The starting design is a helical minibinder of 82 residues, and its target is a bacterial HTH hxlR-type domain-containing protein. The structures and the effects on binding described here all come from computation, and none is a measurement.

Target sequence: MLIITMLGDGPRRFNELKRMVNGVSQRMLTLSLRGLERDGLITRTVTPSTPPRVDYELTELGRSLLGTVSALSAWALENQGEIQKARTAFDASVQ

Starting design: SFREGLSQLSPEEYLVVERFLAKMLRKLAESAKVSSPEEKRRIMREMSKIYRRYVSKYGENSPKLRSVLSIVSAFFESKANQ

Computed backbone of the complex, before any changes:
């Protein structure tokens, strides 16, 4: 499951995301979250408290990526037959 | 299928694909804001560079990941040409 999907229902803390991803190291999750933040897909909000609370949340651009993934899946499904036909023809021609 | 390809990736490979999707989405948004064919071609070259970088860094030892990256790249290039 994509991080952007996990944030679909609202902000989440790092430890919530880590439990949801399951099988990803803390280092890999941190690098991915930093990259998504740098690319403008999520924001990181620090609430001053004891201890400080850190939340991750989708931006508007981040929400649009959910729609793009759906369109990509539909496109791939719609074109699966033509892609396979082209691959079969290509493989036959190189033999 | 593409959804089956995604489900067969490791959790770390999933994150790689997500980061790639993010970068390609940004390039598509940039392409939508320019009308010059020269600017659109520049953005297309940048998308190709991102794709090659990801394949080189992550795809050498993972044919499944390389296949997913290729499908994603083709999709975004198709949309950028519209």
């Amino acid at each position: 499951m994509l991080i952007i999907t996990m944030l679909g229902d609202g902000p989440r803390r790092f430890n919530e995301l880590k439990r949801m991803v399951n099988g990803v190291s803390q280092r890999m999750l941190t690098l991915s979250l930093r990259g998504l933040e740098r690319d403008g897909l999520i924001t990181r909000t620090v609430t001053p408290s004891t201890p400080p609370r850190v939340d991750y949340e989708l931006t508007e651009l981040g929400r649009s990526l959910l729609g793009t993934v759906s369109a990509l899946s539909a496109w791939a499904l719609e074109n699966q037959g033509e892609i396979q036909k082209a691959r079969t023809a290509f493989d036959a021609s190189v033999q | 299928s593409f959804r089956e390809g995604l489900s067969q990736l490791s959790p770390e490979e999933y994150l790689v694909v997500e980061r790639f999707l993010a970068k390609m989405l940004r390039k598509l948004a940039e392409s939508a804001k320019v009308s010059s064919p020269e600017e659109k071609r520049r953005i297309m070259r940048e998308m190709s560079k991102i794709y090659r970088r990801y394949v080189s860094k992550y795809g050498e030892n993972s044919p499944k990941l390389r296949s997913v990256l290729s499908i994603v790249s083709a999709f975004f290039e198709s949309k950028a040409n519209q």

The binder's helix 2 lies along the target. Pro11, Glu12, Tyr14, Leu15, Glu18 and Arg19 meet the target's N-terminus and its stretch from Gly23 to Leu36. Further along the binder helix, Lys23 and Arg26 form salt bridges with target Asp39, while Ala22 and Leu25 rest on target leucines. Binder Phe2 in helix 1 and Phe75 and Phe76 in helix 4 cover the target helix running from Thr68 to Ala76.

Each step tests a binder mutation on the incumbent, the best design so far.

## Step 1: position 75

What does Phe75→Gln do in the binder's helix 4?

Prediction: It ranks far worse and is dropped. The phenylalanine lies against target Ala71, Leu72 and Trp75, whereas the glutamine variant cannot be placed reliably. A polar amide is probably a poor cover for this hydrophobic patch.

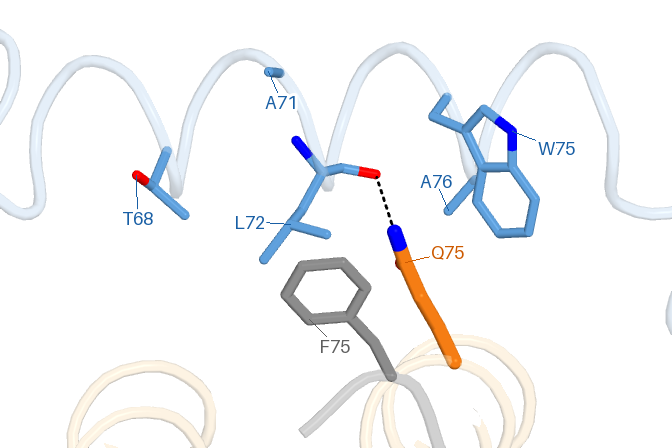
Phe75→Gln near target Ala71, Leu72 and Trp75, with the old side chain in gray, the new one in orange and target residues in blue. In every panel, a dashed line is a polar contact in that particular model; some don't hold up in repeat predictions, and the text doesn't count them.

## Step 2: position 71

How does Ile71→Val, also in helix 4, compare?

Prediction: The ranking is about the same, so isoleucine stays. It only grazes target Leu72 and Trp75, and valine grazes these along with Ala76 and Ile83. Such loose contact may explain why a methyl group can be spared.

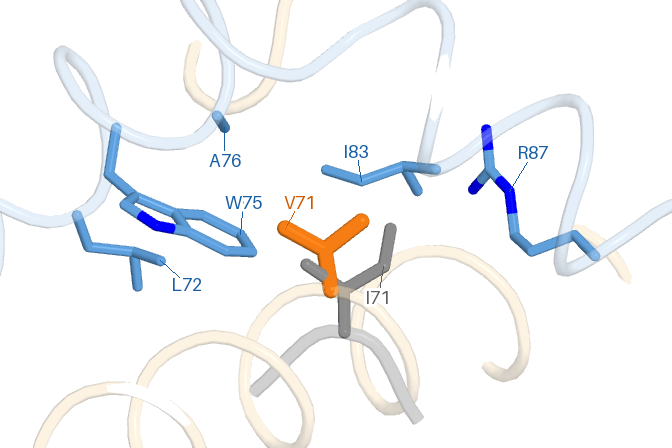
Ile71→Val beside target Leu72, Trp75, Ala76 and Ile83.

## Step 3: position 76

What follows from Phe76→Ser in helix 4?

Prediction: The modelled interface deteriorates, and phenylalanine is kept. Its ring rests on target Thr68, and with serine the binder's position becomes uncertain. The small polar side chain probably cannot replace the ring's packing.

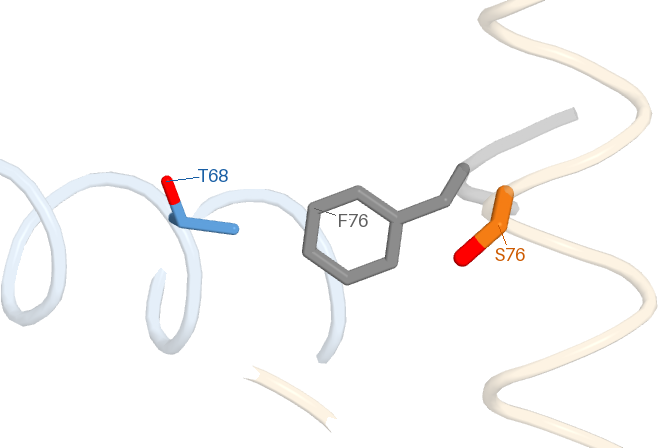
Phe76→Ser next to target Thr68.

## Step 4: position 12

What is the effect of Glu12→Met, early in helix 2?

Prediction: Expected affinity is essentially unchanged, and the incumbent stands. Either side chain sits against target Met28, so the extra hydrophobicity seems to add little. The salt bridge from binder Lys23 to target Asp39 disappears without evident cost.

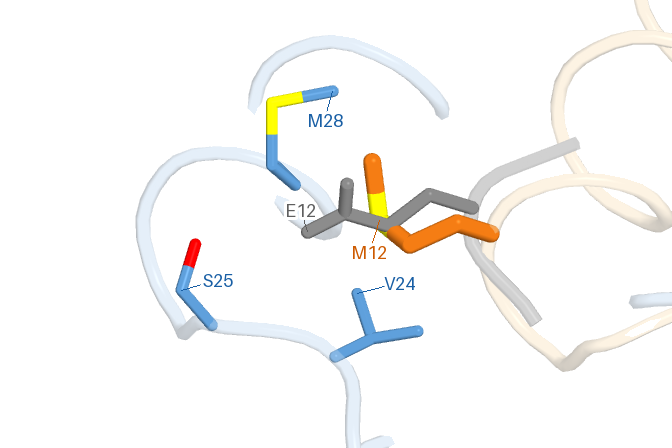
Glu12→Met with target Val24, Ser25 and Met28.

## Step 5: position 14

How does the design respond to Tyr14→Gly in helix 2?

Prediction: It ranks better and becomes the incumbent. Tyrosine packs against target Met1 and Leu2, while glycine merely brushes Leu2. Meanwhile, near the binder's N-terminus, Ser1 reaches target Leu77, Arg3 hydrogen-bonds to target Ser73, and Leu6 meets target Leu2. Removing the bulky ring may let this end of the binder settle closer, outweighing the lost packing.

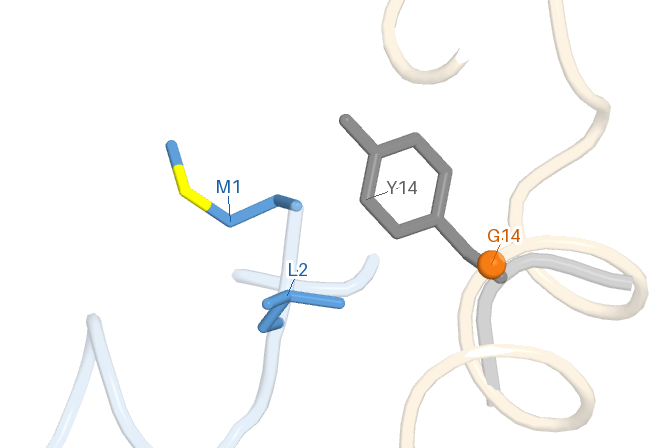
Tyr14→Gly beside target Met1 and Leu2.

## Step 6: position 75

What happens with Phe75→Ile in helix 4?

Prediction: This variant is far inferior by the score and is discarded. In the incumbent, the ring spans target Thr68, Ala71, Leu72 and Trp75. Isoleucine, like glutamine, leaves no dependable binding pose. Hydrophobicity alone therefore seems insufficient, and the patch probably needs a broad, flat side chain.

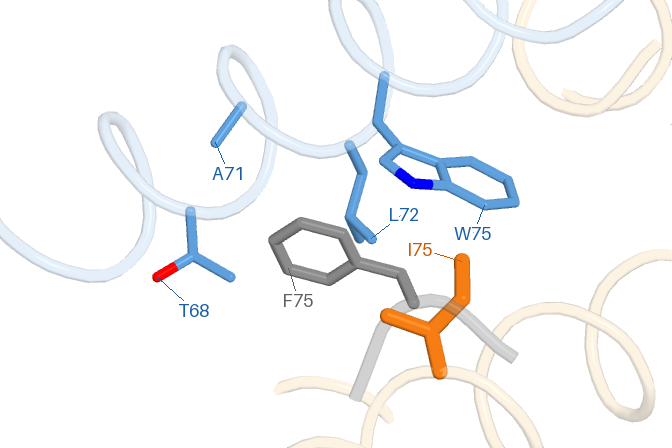
Phe75→Ile among target Thr68, Ala71, Leu72 and Trp75.

## Step 7: position 18

How does Glu18→Gln fare in the middle of helix 2?

Prediction: The mutation is expected to reduce affinity and is not kept. Glutamate nestles among target Leu2, Ile3, Ile4 and Leu36 and hydrogen-bonds to the backbone of Ile3 and Ile4. Glutamine retains those bonds but loses the packing on Ile4, and binder Glu12 leaves target Met28. Ile3 and Ile4 begin a helix, where free backbone NH groups likely prefer a charged carboxylate to a neutral amide.

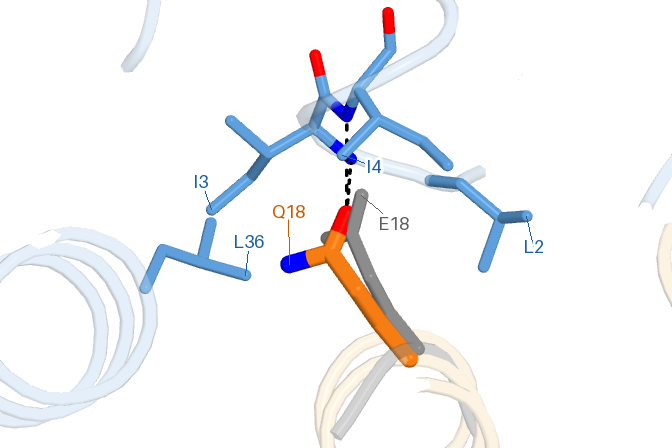
Glu18→Gln with target Leu2, Ile3, Ile4 and Leu36.

## Step 8: position 21

What comes of Leu21→Asp in helix 2?

Prediction: The modelled interface deteriorates sharply, so leucine remains. It lightly touches target Leu2, Leu65, Val69 and Leu72, of which aspartate reaches only Leu65 and Val69. Binder Ser1 and Arg3 also lose their target contacts. Putting a charge in such nonpolar surroundings is probably costly, even where the original contacts are faint.

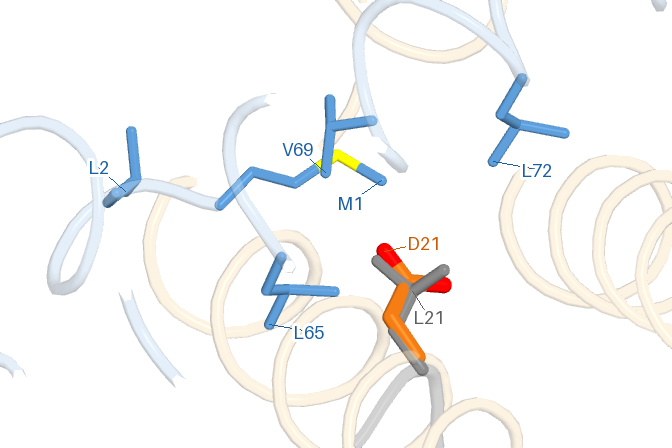
Leu21→Asp facing target Leu2, Leu65, Val69 and Leu72.

## Step 9: position 2

Where does Phe2→Asn, in helix 1, leave the design?

Prediction: It ranks far worse, and the incumbent holds. Phenylalanine covers target Leu72 and Ser73, while the asparagine variant has no well-defined placement. The ring likely anchors helix 1 through nonpolar packing that a short amide cannot supply.

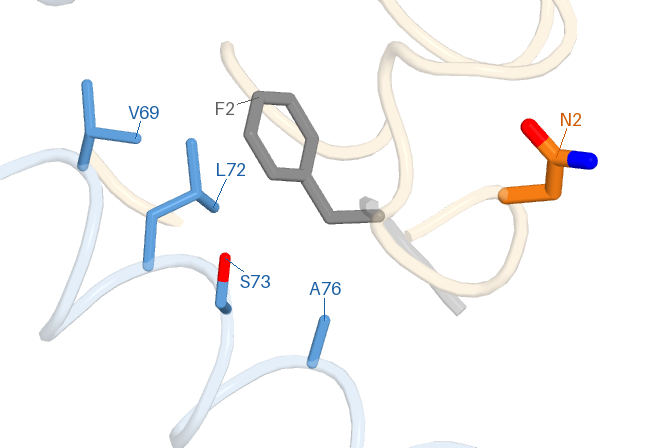
Phe2→Asn, overlaid on the incumbent's pose, with target Val69, Leu72, Ser73 and Ala76.

## Step 10: position 3

What does Arg3→Lys do in helix 1?

Prediction: The two designs rank about level, and arginine stays. Lysine keeps the positive charge and the packing against target Ser73 but gives up the hydrogen bond to it. That bond apparently contributes little.

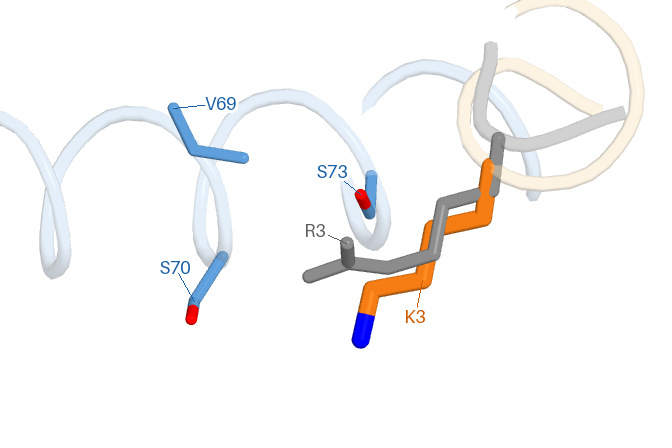
Arg3→Lys near target Val69, Ser70 and Ser73.

## Step 11: position 19

How does the charge reversal Arg19→Glu play out in helix 2?

Prediction: No real change in affinity is expected, and the mutation is set aside. Arginine only skims target Ser32 and Gly35, and glutamate makes no lasting contact. With so little engagement, the sign of the charge seems unimportant.

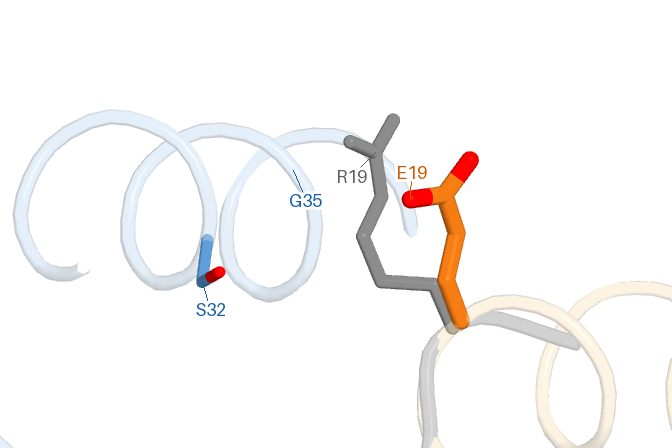
Arg19→Glu near target Ser32 and Gly35.

## Step 12: position 14

What is the result of Gly14→Gln in helix 2?

Prediction: The variant is superior by the score and takes over as the incumbent. Where glycine just brushes target Leu2, glutamine hydrogen-bonds to the backbone of target Met1, although binder Ser67 loses its bond to target Arg87. A slim, flexible side chain plausibly engages the target's terminus without tyrosine's bulk. Glutamine also generally supports a helix better than glycine does.

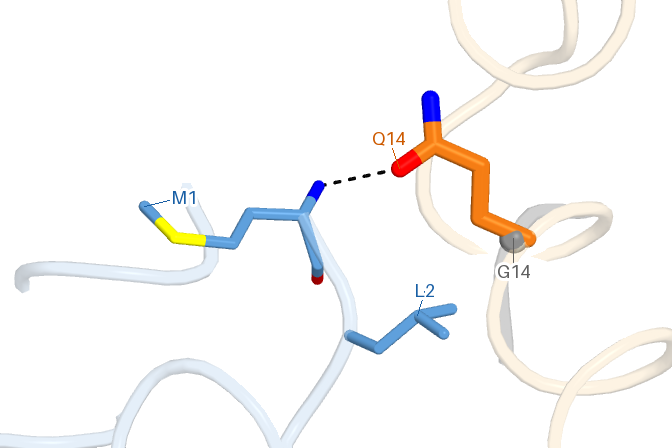
Gly14→Gln beside target Met1 and Leu2.

## Step 13: position 18

What does Glu18→Tyr bring to helix 2?

Prediction: It is expected to reduce affinity greatly and is rejected. Glutamate's bonds to the backbone of target Ile3 and Ile4 give way to a complex that cannot be modelled with confidence. Tyrosine lacks the charge and is probably too large to present its hydroxyl in the same place.

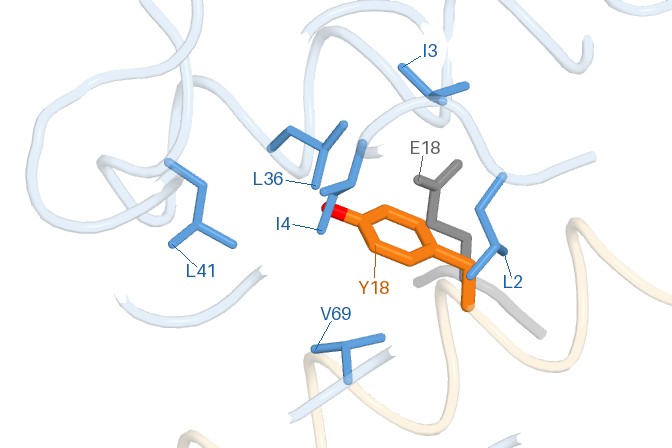
Glu18→Tyr with target Leu2, Ile3, Ile4, Leu36 and Leu41.

## Step 14: position 18

And how does Glu18→Ile compare at the same site?

Prediction: It ranks far below the incumbent, which keeps glutamate. Again no reliable pose emerges. Isoleucine might seem suited to the surrounding target Leu2, Ile3, Ile4 and Leu36, but its side chain cannot accept hydrogen bonds. Taken together, the substitutions here suggest that the backbone bonds are central and that a carboxylate makes them best.

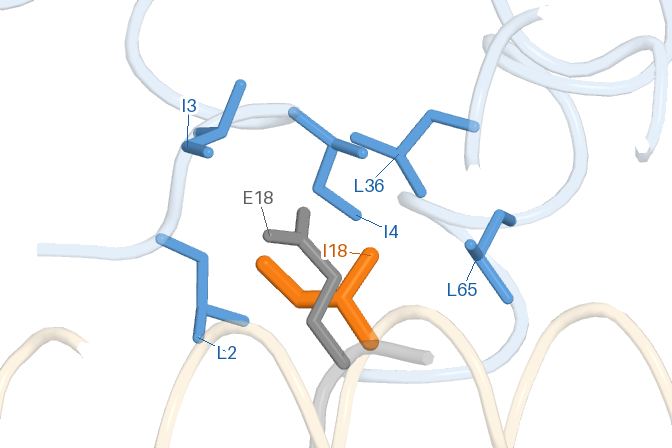
Glu18→Ile among target Leu2, Ile3, Ile4, Leu36 and Leu65.

## Step 15: position 12

What changes with Glu12→Asn in helix 2?

Prediction: The modelled interface is about as good as before, so glutamate stays. It touches target Val24 and Met28, while the shorter asparagine keeps only Met28. Binder Ser67 regains its bond to target Arg87. With acidic, nonpolar and neutral polar residues ranking alike, position 12 appears permissive.

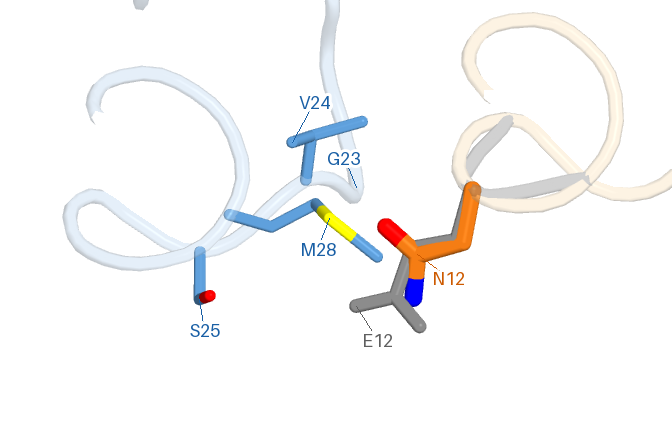
Glu12→Asn near target Gly23, Val24, Ser25 and Met28.

## Step 16: position 21

How is the ranking affected by Leu21→Ile in helix 2?

Prediction: The design ranks worse, and leucine is retained. Its light contacts across target Leu2, Leu65, Val69 and Leu72 are traded for firmer packing on Leu65 alone, and binder Phe75 comes off target Thr68. Isoleucine branches closer to the backbone, which may disturb the fit. Shape seems to matter here as well as hydrophobicity.

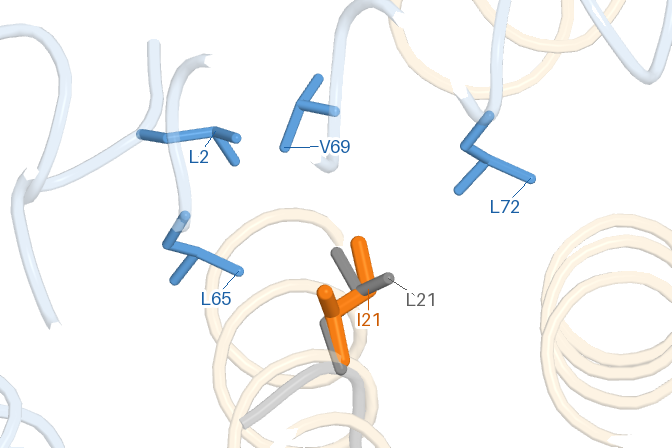
Leu21→Ile facing target Leu2, Leu65, Val69 and Leu72.

## Step 17: position 25

What happens when helix 2 carries Leu25→Phe?

Prediction: The modelled interface improves, making this the new incumbent. Leucine packs against target Leu61 and Leu65, and phenylalanine extends that contact to Leu41, Ser64 and Thr68. Binder Ala22 gives up its contact with target Leu41, and binder Ser67 bonds to target Arg87. The larger ring probably fills a mostly hydrophobic hollow that leucine only partly occupies.

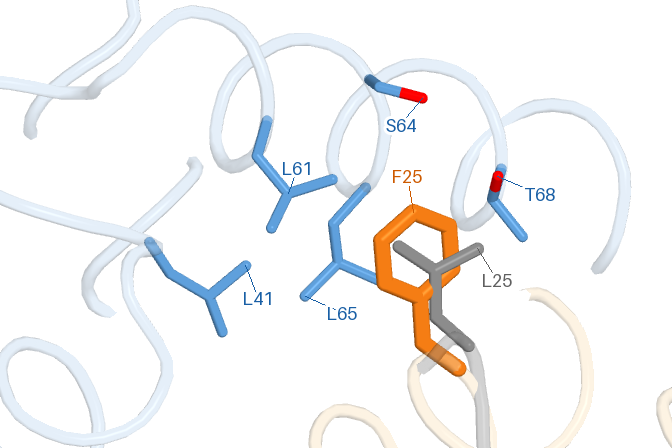
Leu25→Phe among target Leu41, Leu61, Ser64, Leu65 and Thr68.

## Step 18: position 19

What is the effect of Arg19→Met in helix 2?

Prediction: The ranking hardly moves, and arginine is left in place. Both side chains make only glancing contact with target Ser32. Methionine apparently finds little to bury itself against, in keeping with this position's indifference to charge.

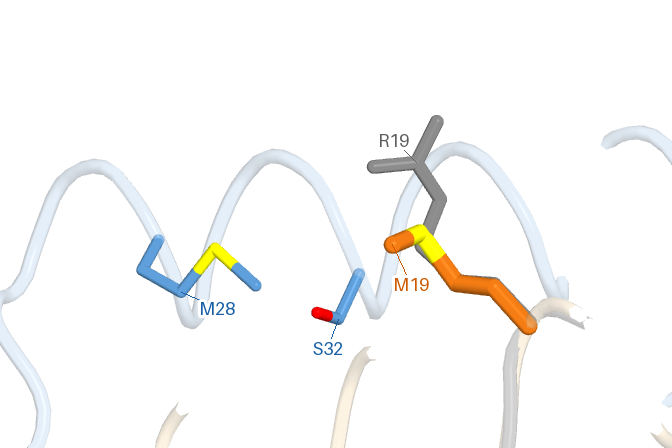
Arg19→Met near target Met28 and Ser32.

## Step 19: position 5

How does Gly5→Glu fare in helix 1?

Prediction: It is neither superior nor inferior by the score to any clear degree, and is not adopted. Glycine has no steady contact, whereas glutamate forms a salt bridge with target Arg87, and binder Leu15 gains packing on target Ser32. The added contacts bring no evident benefit, perhaps because water competes for the charged pair.

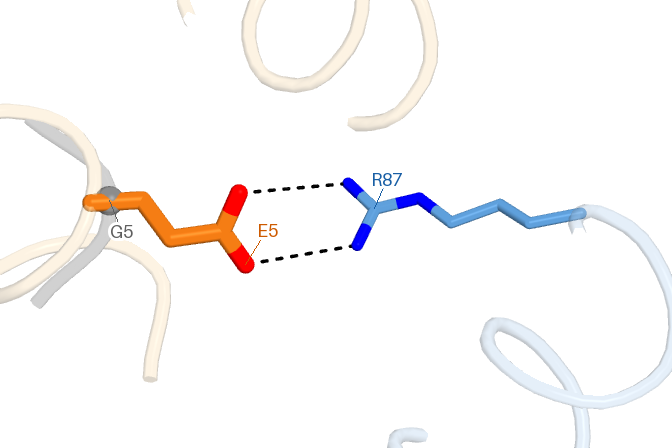
Gly5→Glu beside target Arg87.

## What the predictions favor

The best design carries Tyr14→Gln/Leu25→Phe, with position 14 having passed through glycine. It ranks far better than the starting design, and its interface is modelled with confidence.

Final design: SFREGLSQLSPEEQLVVERFLAKMFRKLAESAKVSSPEEKRRIMREMSKIYRRYVSKYGENSPKLRSVLSIVSAFFESKANQ

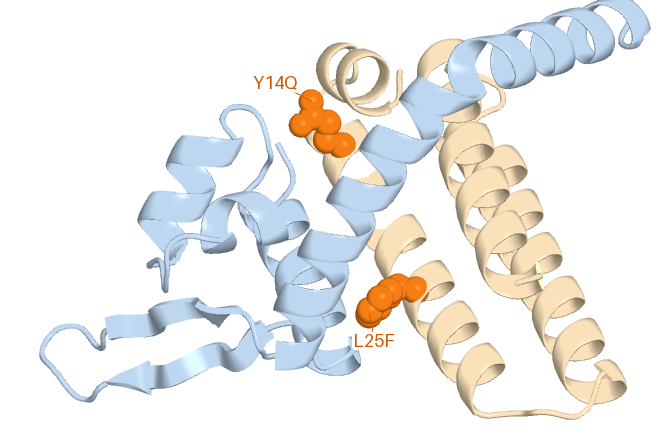
The whole final complex, with the target in pale blue, the binder in pale orange and the side chains that differ from the start as orange spheres.

The predictions favor aromatic cover for the target's hydrophobic face. Binder Phe2 lies on target Leu72 and Ser73, Phe75 spans the patch from Thr68 to Trp75, and Phe76 rests on Thr68. At binder position 25, phenylalanine does better than leucine among target Leu41, Leu61 and Leu65. Binder position 21 prefers leucine, despite its light contacts.

The favored polar contacts are with the backbone at the target's N-terminus. Binder position 18 calls for glutamate, bonded to target Ile3 and Ile4. Position 14 does best with glutamine, which reaches target Met1.

Binder positions 3, 5, 12, 19 and 71 tolerate the substitutions tried but gain nothing from them, even when a new salt bridge forms. Binder Arg26 stays paired with target Asp39, though its contribution is untested.

The changes to avoid, by these predictions, are polar replacements for the binder's phenylalanines at 2, 75 and 76, aspartate at 21, and isoleucine at 21 or 75. Swapping binder Glu18 for its neutral amide is also disfavored, and a bulky or nonpolar residue there much more so.